Mutating a minibinder against a bacterial substrate-binding protein

The target was an ABC transporter substrate-binding protein from Cytobacillus firmus.

Target sequence: MIRKFSGELVEFEMYTPPVSSLLDELDRIRKSKAQVVFGHQFLSDATQVVQDLNTLNWFPEGLVVQNAGYTIPEFLKTVGKDGKYIISRVAWALGLGRVKPIVTEVNNLYRSKYNEDMNETNARSFTGFFVLADAINRAGSINKDEIKRALLGTNIPGKSLIMPWKGVRFDSNGQNILADALLAQIINQEYKVIWPLSVAETRVVWPAPAWNEK

Starting binder: GLKKLTAKEFIDGGFDLAHEFPDLDIFGDLFDDDDDDDDDEEDELDEAIDYLADLMYDDDDDEEEFKKYRYTNSLTLDEDGELVLDVTMEPVS

All structures and binding outcomes described here were computed, and none was measured.

The first mutant, P22M, replaced a binder loop proline that only grazed the target's Thr121 and Ser125. Think of it as neutral for predicted binding, leaving the starting design as the parent, the best design so far. Methionine brushed the same residues and Asn122, apparently too lightly to matter.

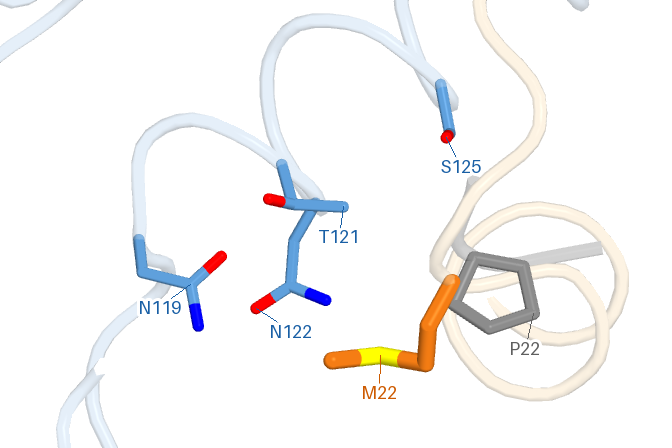
P22M near the target's Thr121, Asn122 and Ser125, with the old side chain gray, the new one orange and target residues blue. Each close-up shows one of several predicted models, with close polar atoms joined by dashes; only those that persist from model to model count as bonds in the text.

L2I/F27Y changed the binder's loop residue Leu2, which lay against the target's Asn137, and Phe27 in helix 2, which nestled among target residues including Val131, Trp165 and Phe170. The predicted effect on binding, judged against the parent, was a reduction. The mutant could not be placed reliably. A tyrosine hydroxyl may suit that largely nonpolar pocket poorly, but neither mutation was tested alone.

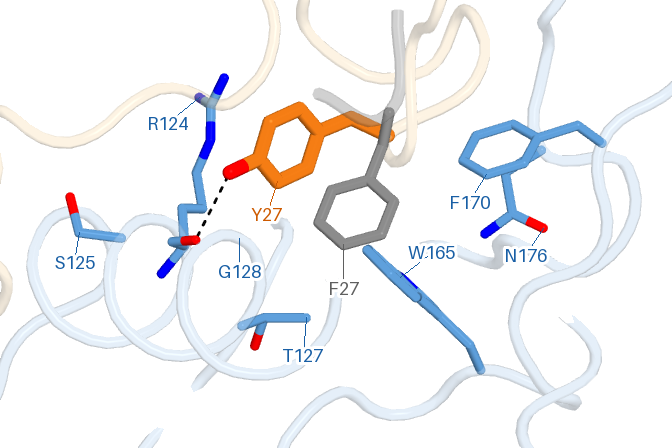
F27Y with the target's Arg124, Thr127, Gly128, Trp165 and Phe170.

F31L removed a ring in binder helix 2 that rested on the target's Leu152 and Gly174. The change hurt predicted binding and was dropped. No dependable bound structure emerged. Leucine may have lost the ring's packing without offering anything in exchange.

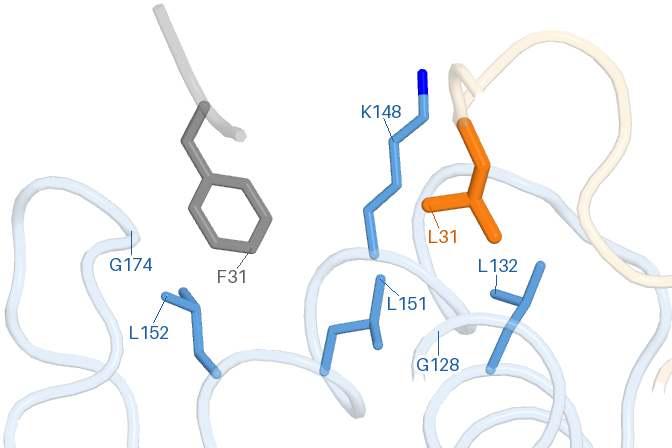
F31L laid onto the parent's pose, near the target's Leu151, Leu152 and Gly174.

A18I enlarged an alanine in binder helix 1 that touched the target's Ser125. This mutant showed greatly enhanced predicted binding and became the parent. Isoleucine reached the target's Asn122 and Phe126 as well, probably filling space that a methyl group had left empty. Elsewhere, the binder's His19 and Tyr57 gained hydrogen bonds to the target's Tyr110 and Asn137, respectively, although binder Ser74 lost one to target Ser160.

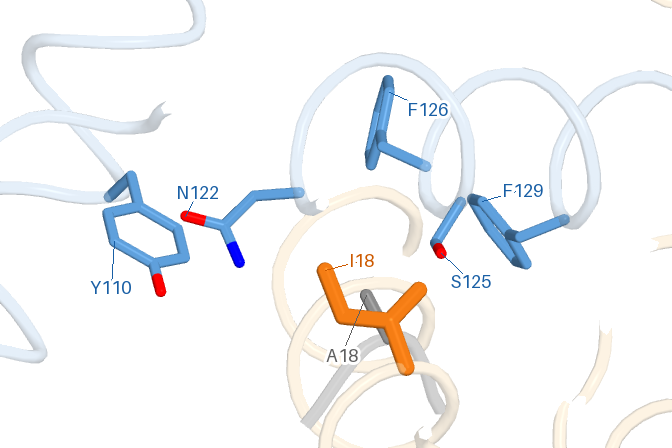
A18I among the target's Asn122, Ser125, Phe126 and Phe129.

G14L/N73M altered Gly14 in binder helix 1, which scarcely met the target's Phe129, and Asn73 in strand 1, which hydrogen-bonded to the target's Asn137. Predicted affinity turned out higher, and both mutations joined A18I in the parent. Leu14 packed against the target's Phe126, Phe129 and Phe130, while Met73 lost the hydrogen bond and made only glancing contact. Covering those rings with a helix-friendly hydrophobic residue is a plausible explanation, though the mutations were never separated.

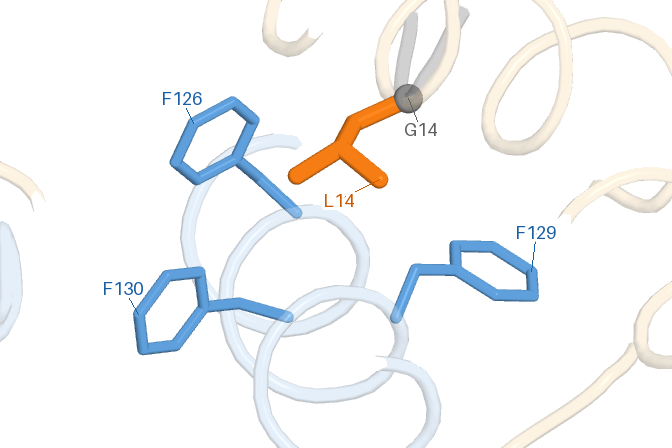
G14L facing the target's Phe126, Phe129 and Phe130.

L77K put a charge into binder strand 1, where leucine had packed against the target's Pro101, Ile102 and Glu105. Think of it as a predicted downgrade, which was not kept. Lysine formed a salt bridge with Glu105 but gave up the packing, and the binder's Leu83 lost its hold on the target's Val106 and Leu109. An exposed ion pair probably could not repay that loss of nonpolar contact.

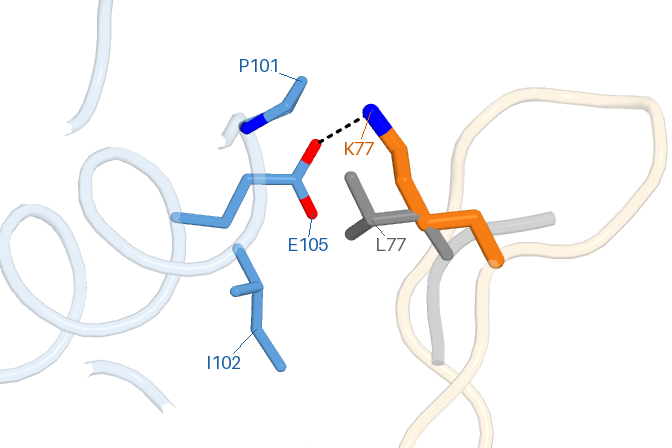
L77K beside the target's Pro101, Ile102 and Glu105.

I26M replaced an isoleucine in binder helix 2 that sat on the target's Gly128 and Phe129. Its effect on modelled binding was neutral, so the parent stood. Methionine kept Gly128 and traded Phe129 for Leu132, seemingly an even exchange of hydrophobic partners.

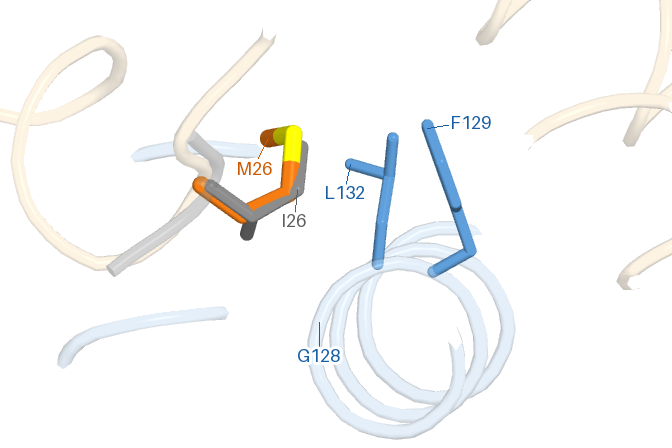
I26M with the target's Gly128, Phe129 and Leu132.

M73L/L75F changed two residues of binder strand 1: Met73, lightly touching the target's Phe130 and Asn137, and Leu75, packed against the target's Phe126 and Phe130. The pair hurt predicted binding and was discarded. Leu73 settled onto Phe130, Ala133 and Asn137, and Phe75 exchanged Phe126 for Ile102. The binder's Leu77 and Leu83 lost contact with the target's Glu105 and Leu109, respectively. The bulkier ring may have displaced its neighbors, but either mutation could be responsible.

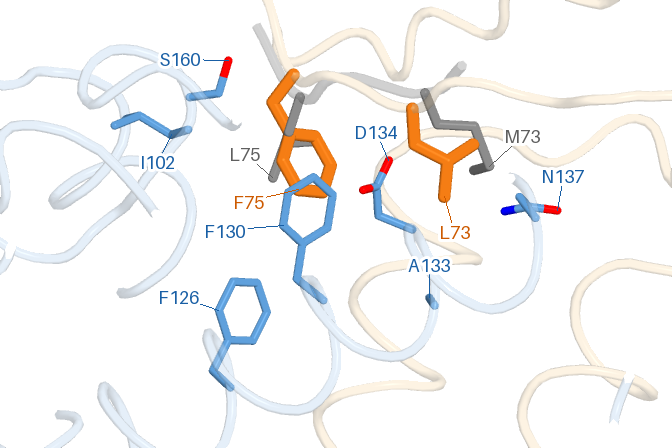
M73L/L75F with the target's Ile102, Phe126, Phe130, Ala133 and Asn137.

Y71I replaced a tyrosine in binder strand 1 that leaned on the target's Asn137. The mutant preserved predicted binding without displacing the parent. Isoleucine made the same contact, suggesting that neither the ring nor its hydroxyl was essential.

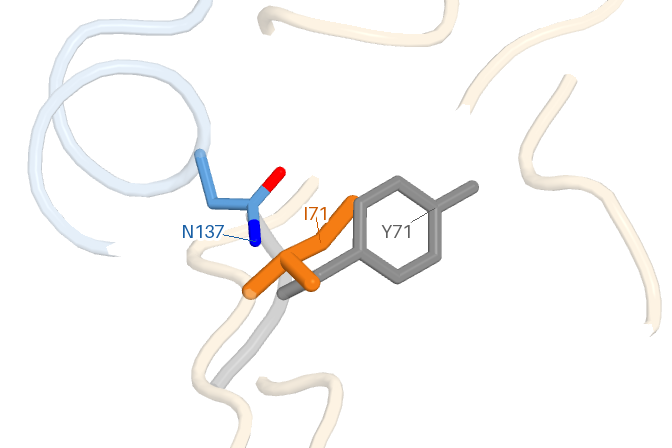
Y71I next to the target's Asn137.

D32I removed a binder loop aspartate that only skimmed the target's Lys148. Computed affinity turned out essentially unchanged, and the parent stayed. Isoleucine found no lasting partner on the target, so its nonpolar surface presumably had nothing to bury itself against.

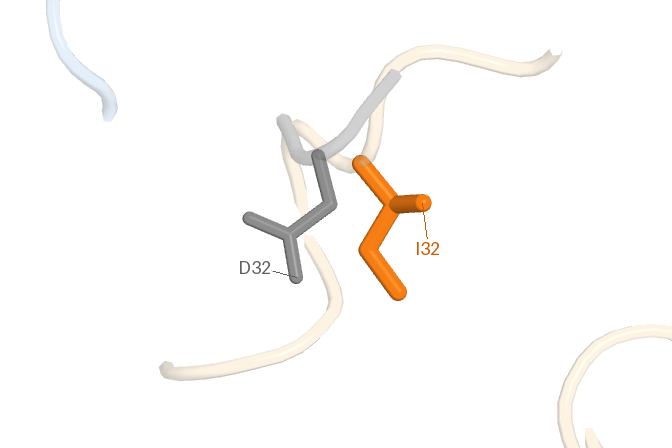
D32I, with no target residue close enough to be drawn.

F21K swapped out a binder loop phenylalanine at the fringe of the target's Phe129. Think of this as another neutral mutation in the predictions, and it was not carried forward. Lysine touched Phe129 just as lightly, which may explain why such different chemistry was tolerated.

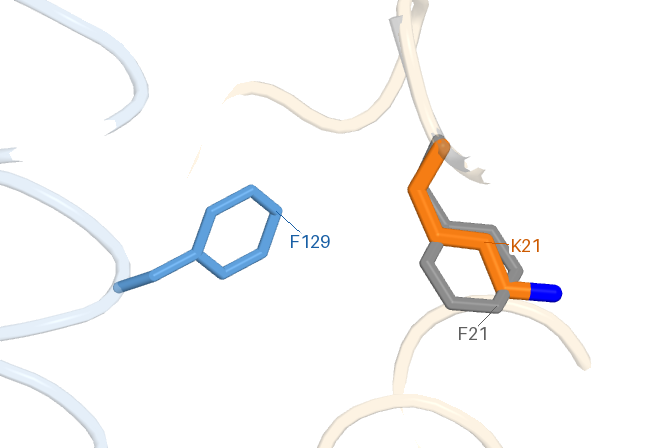
F21K near the target's Phe129.

K67D reversed a charge in binder helix 4, at a lysine with no consistent target contact. Its predicted effect relative to the parent was neutral, and it was set aside. Aspartate did not engage the target either. The binder's Arg70 and Thr72 picked up contacts with the target's Ala139 and Arg138, respectively, to no evident benefit.

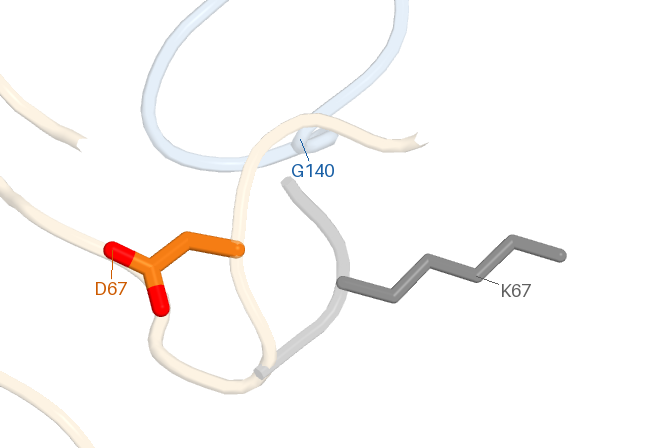
K67D with the target's Gly140.

F15P replaced a phenylalanine in binder helix 1 that was surrounded by the target's Val106, Leu109, Tyr110, Lys113, Tyr114, Met118 and Phe126, and whose backbone hydrogen-bonded to Tyr114. The change severely hurt predicted binding and was rejected. The model could no longer place the binder with confidence. Proline probably did double damage, emptying the pocket and disrupting the helix, since it lacks a backbone amide hydrogen.

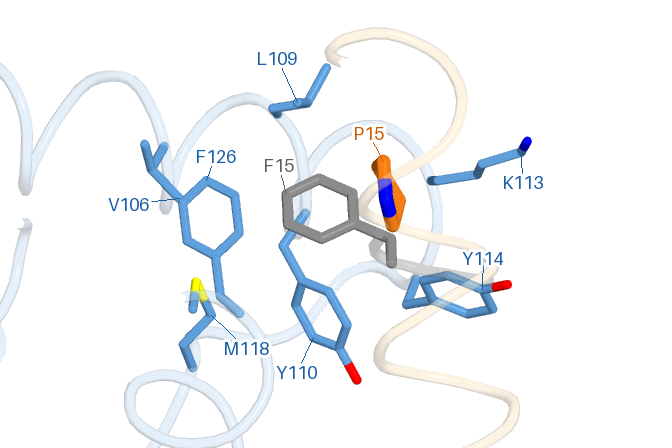
F15P among the target's Val106, Leu109, Tyr110, Lys113, Tyr114 and Phe126.

I18L revisited binder helix 1, where Ile18 now contacted the target's Ser125, Phe126 and Phe129. This mutant retained about the same predicted binding, and the parent kept isoleucine. Leucine held both rings and met Asn122 in place of Ser125. Hydrophobic bulk beyond alanine's seemed to matter more than the branching pattern.

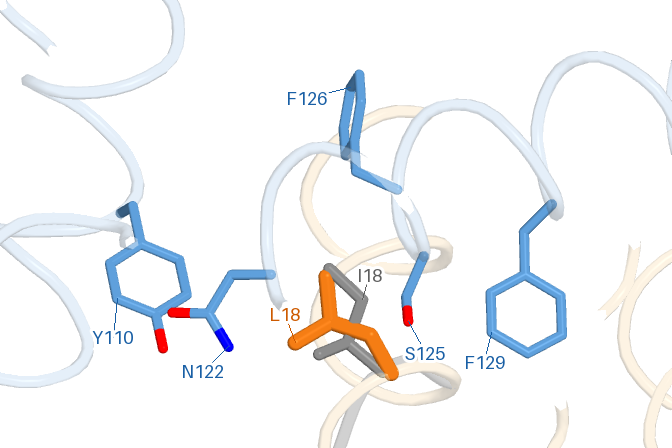
I18L with the target's Asn122, Ser125, Phe126 and Phe129.

L24F enlarged a binder loop leucine that lay on the target's Phe129. Predicted affinity came out about level, so leucine remained. Phenylalanine also packed on Phe129 and the binder's Phe21 joined it, but the binder's Ile18 and Ile26 lost that contact. The larger ring appeared merely to redistribute the packing.

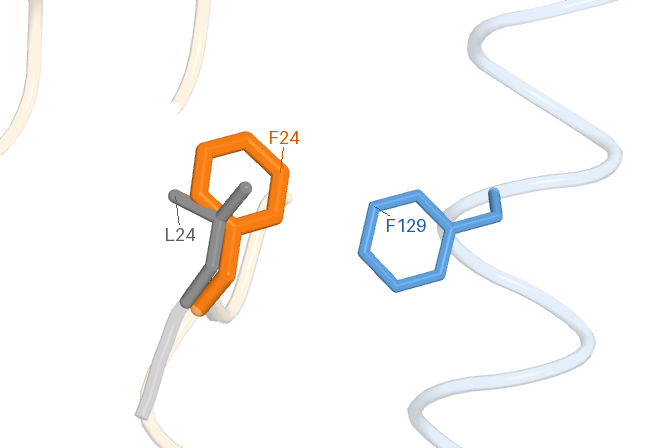
L24F against the target's Phe129.

F31E placed an acid in binder helix 2, where Phe31 now touched the target's Leu151, Leu152, Phe170 and Gly174. Think of it as an upgrade to predicted binding, and it became the new parent. Glutamate gave up those contacts to pack against the target's Gln175 and hydrogen-bond with it. The position seems to border both nonpolar and polar surface, and glutamate could exploit the polar side as the leucine tried earlier could not.

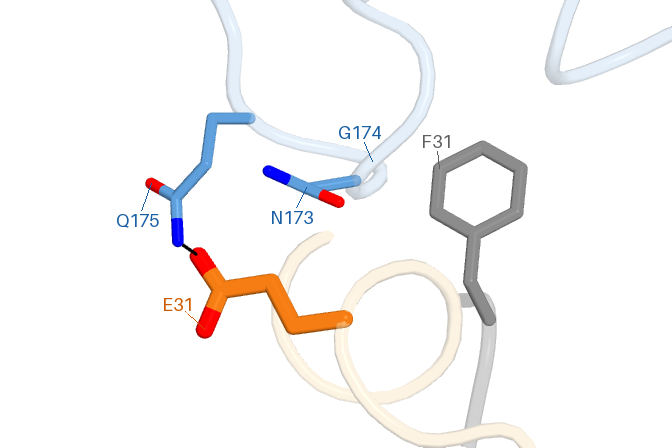
F31E, with the old binder laid onto the new pose, near the target's Asn173, Gly174 and Gln175.

I11V/Y71N shortened Ile11 in binder helix 1, which packed on the target's Leu109 and Phe126, and replaced Tyr71, still against the target's Asn137. The computed effect on binding was a reduction, and the parent was retained. Val11 kept both partners and Asn71 added a hydrogen bond to the backbone of Asn137. However, the binder's Arg70 lost its hydrogen bond to the backbone of target Arg138, and binder Met56 left Asn137. Those losses or looser packing by valine may have outweighed the new bond, but the blame could not be assigned to one mutation.

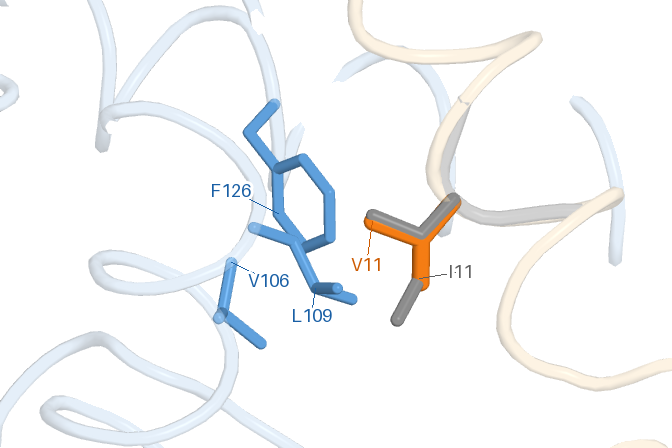
I11V with the target's Val106, Leu109 and Phe126.

H19R replaced a histidine in binder helix 1 that packed against the target's Tyr110 and Tyr114 and hydrogen-bonded to Tyr110. The change hurt modelled binding and was not adopted. Arginine kept that bond and the Tyr114 contact, and added a salt bridge to the target's Glu116, but no longer packed on Tyr110. More distant hydrogen bonds from the binder's Glu31 and Arg70 also disappeared. The compact ring probably fitted the tyrosines better than a long, flexible chain did.

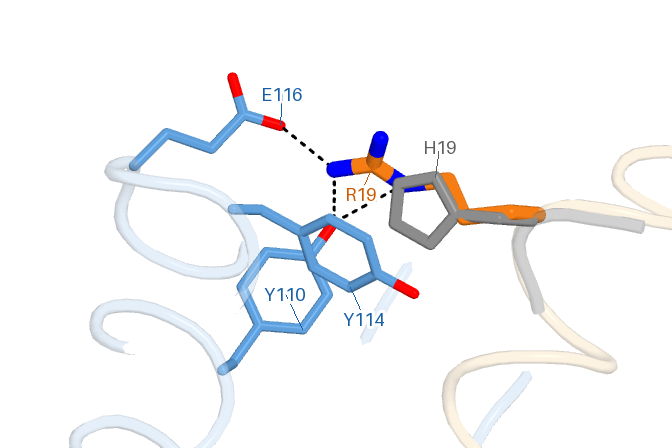
H19R with the target's Tyr110, Tyr114 and Glu116.

The best design overall carried G14L/A18I/F31E/N73M. It was predicted to bind far better than the starting binder, with a confidently modelled interface.

Final binder: GLKKLTAKEFIDGLFDLIHEFPDLDIFGDLEDDDDDDDDDEEDELDEAIDYLADLMYDDDDDEEEFKKYRYTMSLTLDEDGELVLDVTMEPVS

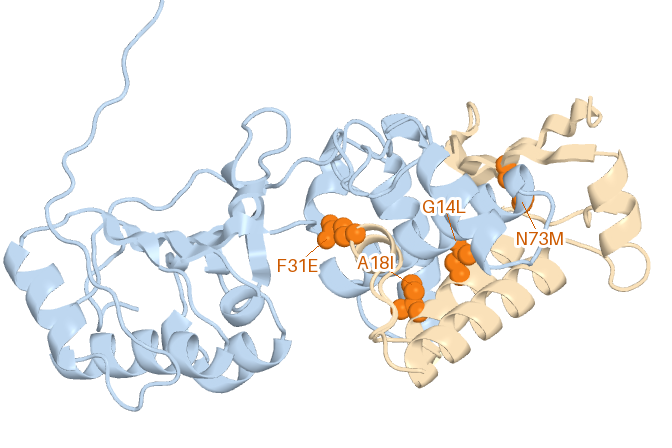
The whole final complex, with the target pale blue, the binder pale orange and side chains that differ from the start as orange spheres.

The predictions favor a binder that covers the target's Phe126, Phe129 and Phe130 with hydrophobic side chains from helix 1. The clearest gain came from isoleucine at binder position 18, where leucine served about equally well. Leucine at 14 also looked favorable, although it arrived together with Met73. The models favor keeping the binder's Phe15 in the pocket by the target's Tyr110 and Tyr114, His19 against those tyrosines, and Leu77 on the patch around the target's Ile102. At binder position 31, they favor a glutamate that can hydrogen-bond to the target's Gln175.

The binder's Phe27, Ile11 and Leu75 also made nonpolar contacts that seem worth keeping, though each was changed only in a double mutant. In helix 3, the binder's Ile49, Leu52 and Met56 covered the surface around the target's Ile136, while binder Asp12, Asp25 and Asp46 paired with target Lys113, Arg124 and Lys144, respectively. None of these was tested by mutation.

The predictions disfavor proline at binder position 15, leucine at 31, and trading established packing for a salt bridge, as at 19 and 77. The substitutions tried at peripheral binder positions 21, 22, 32 and 67, and the hydrophobic swaps at 24, 26 and 71, made little predicted difference.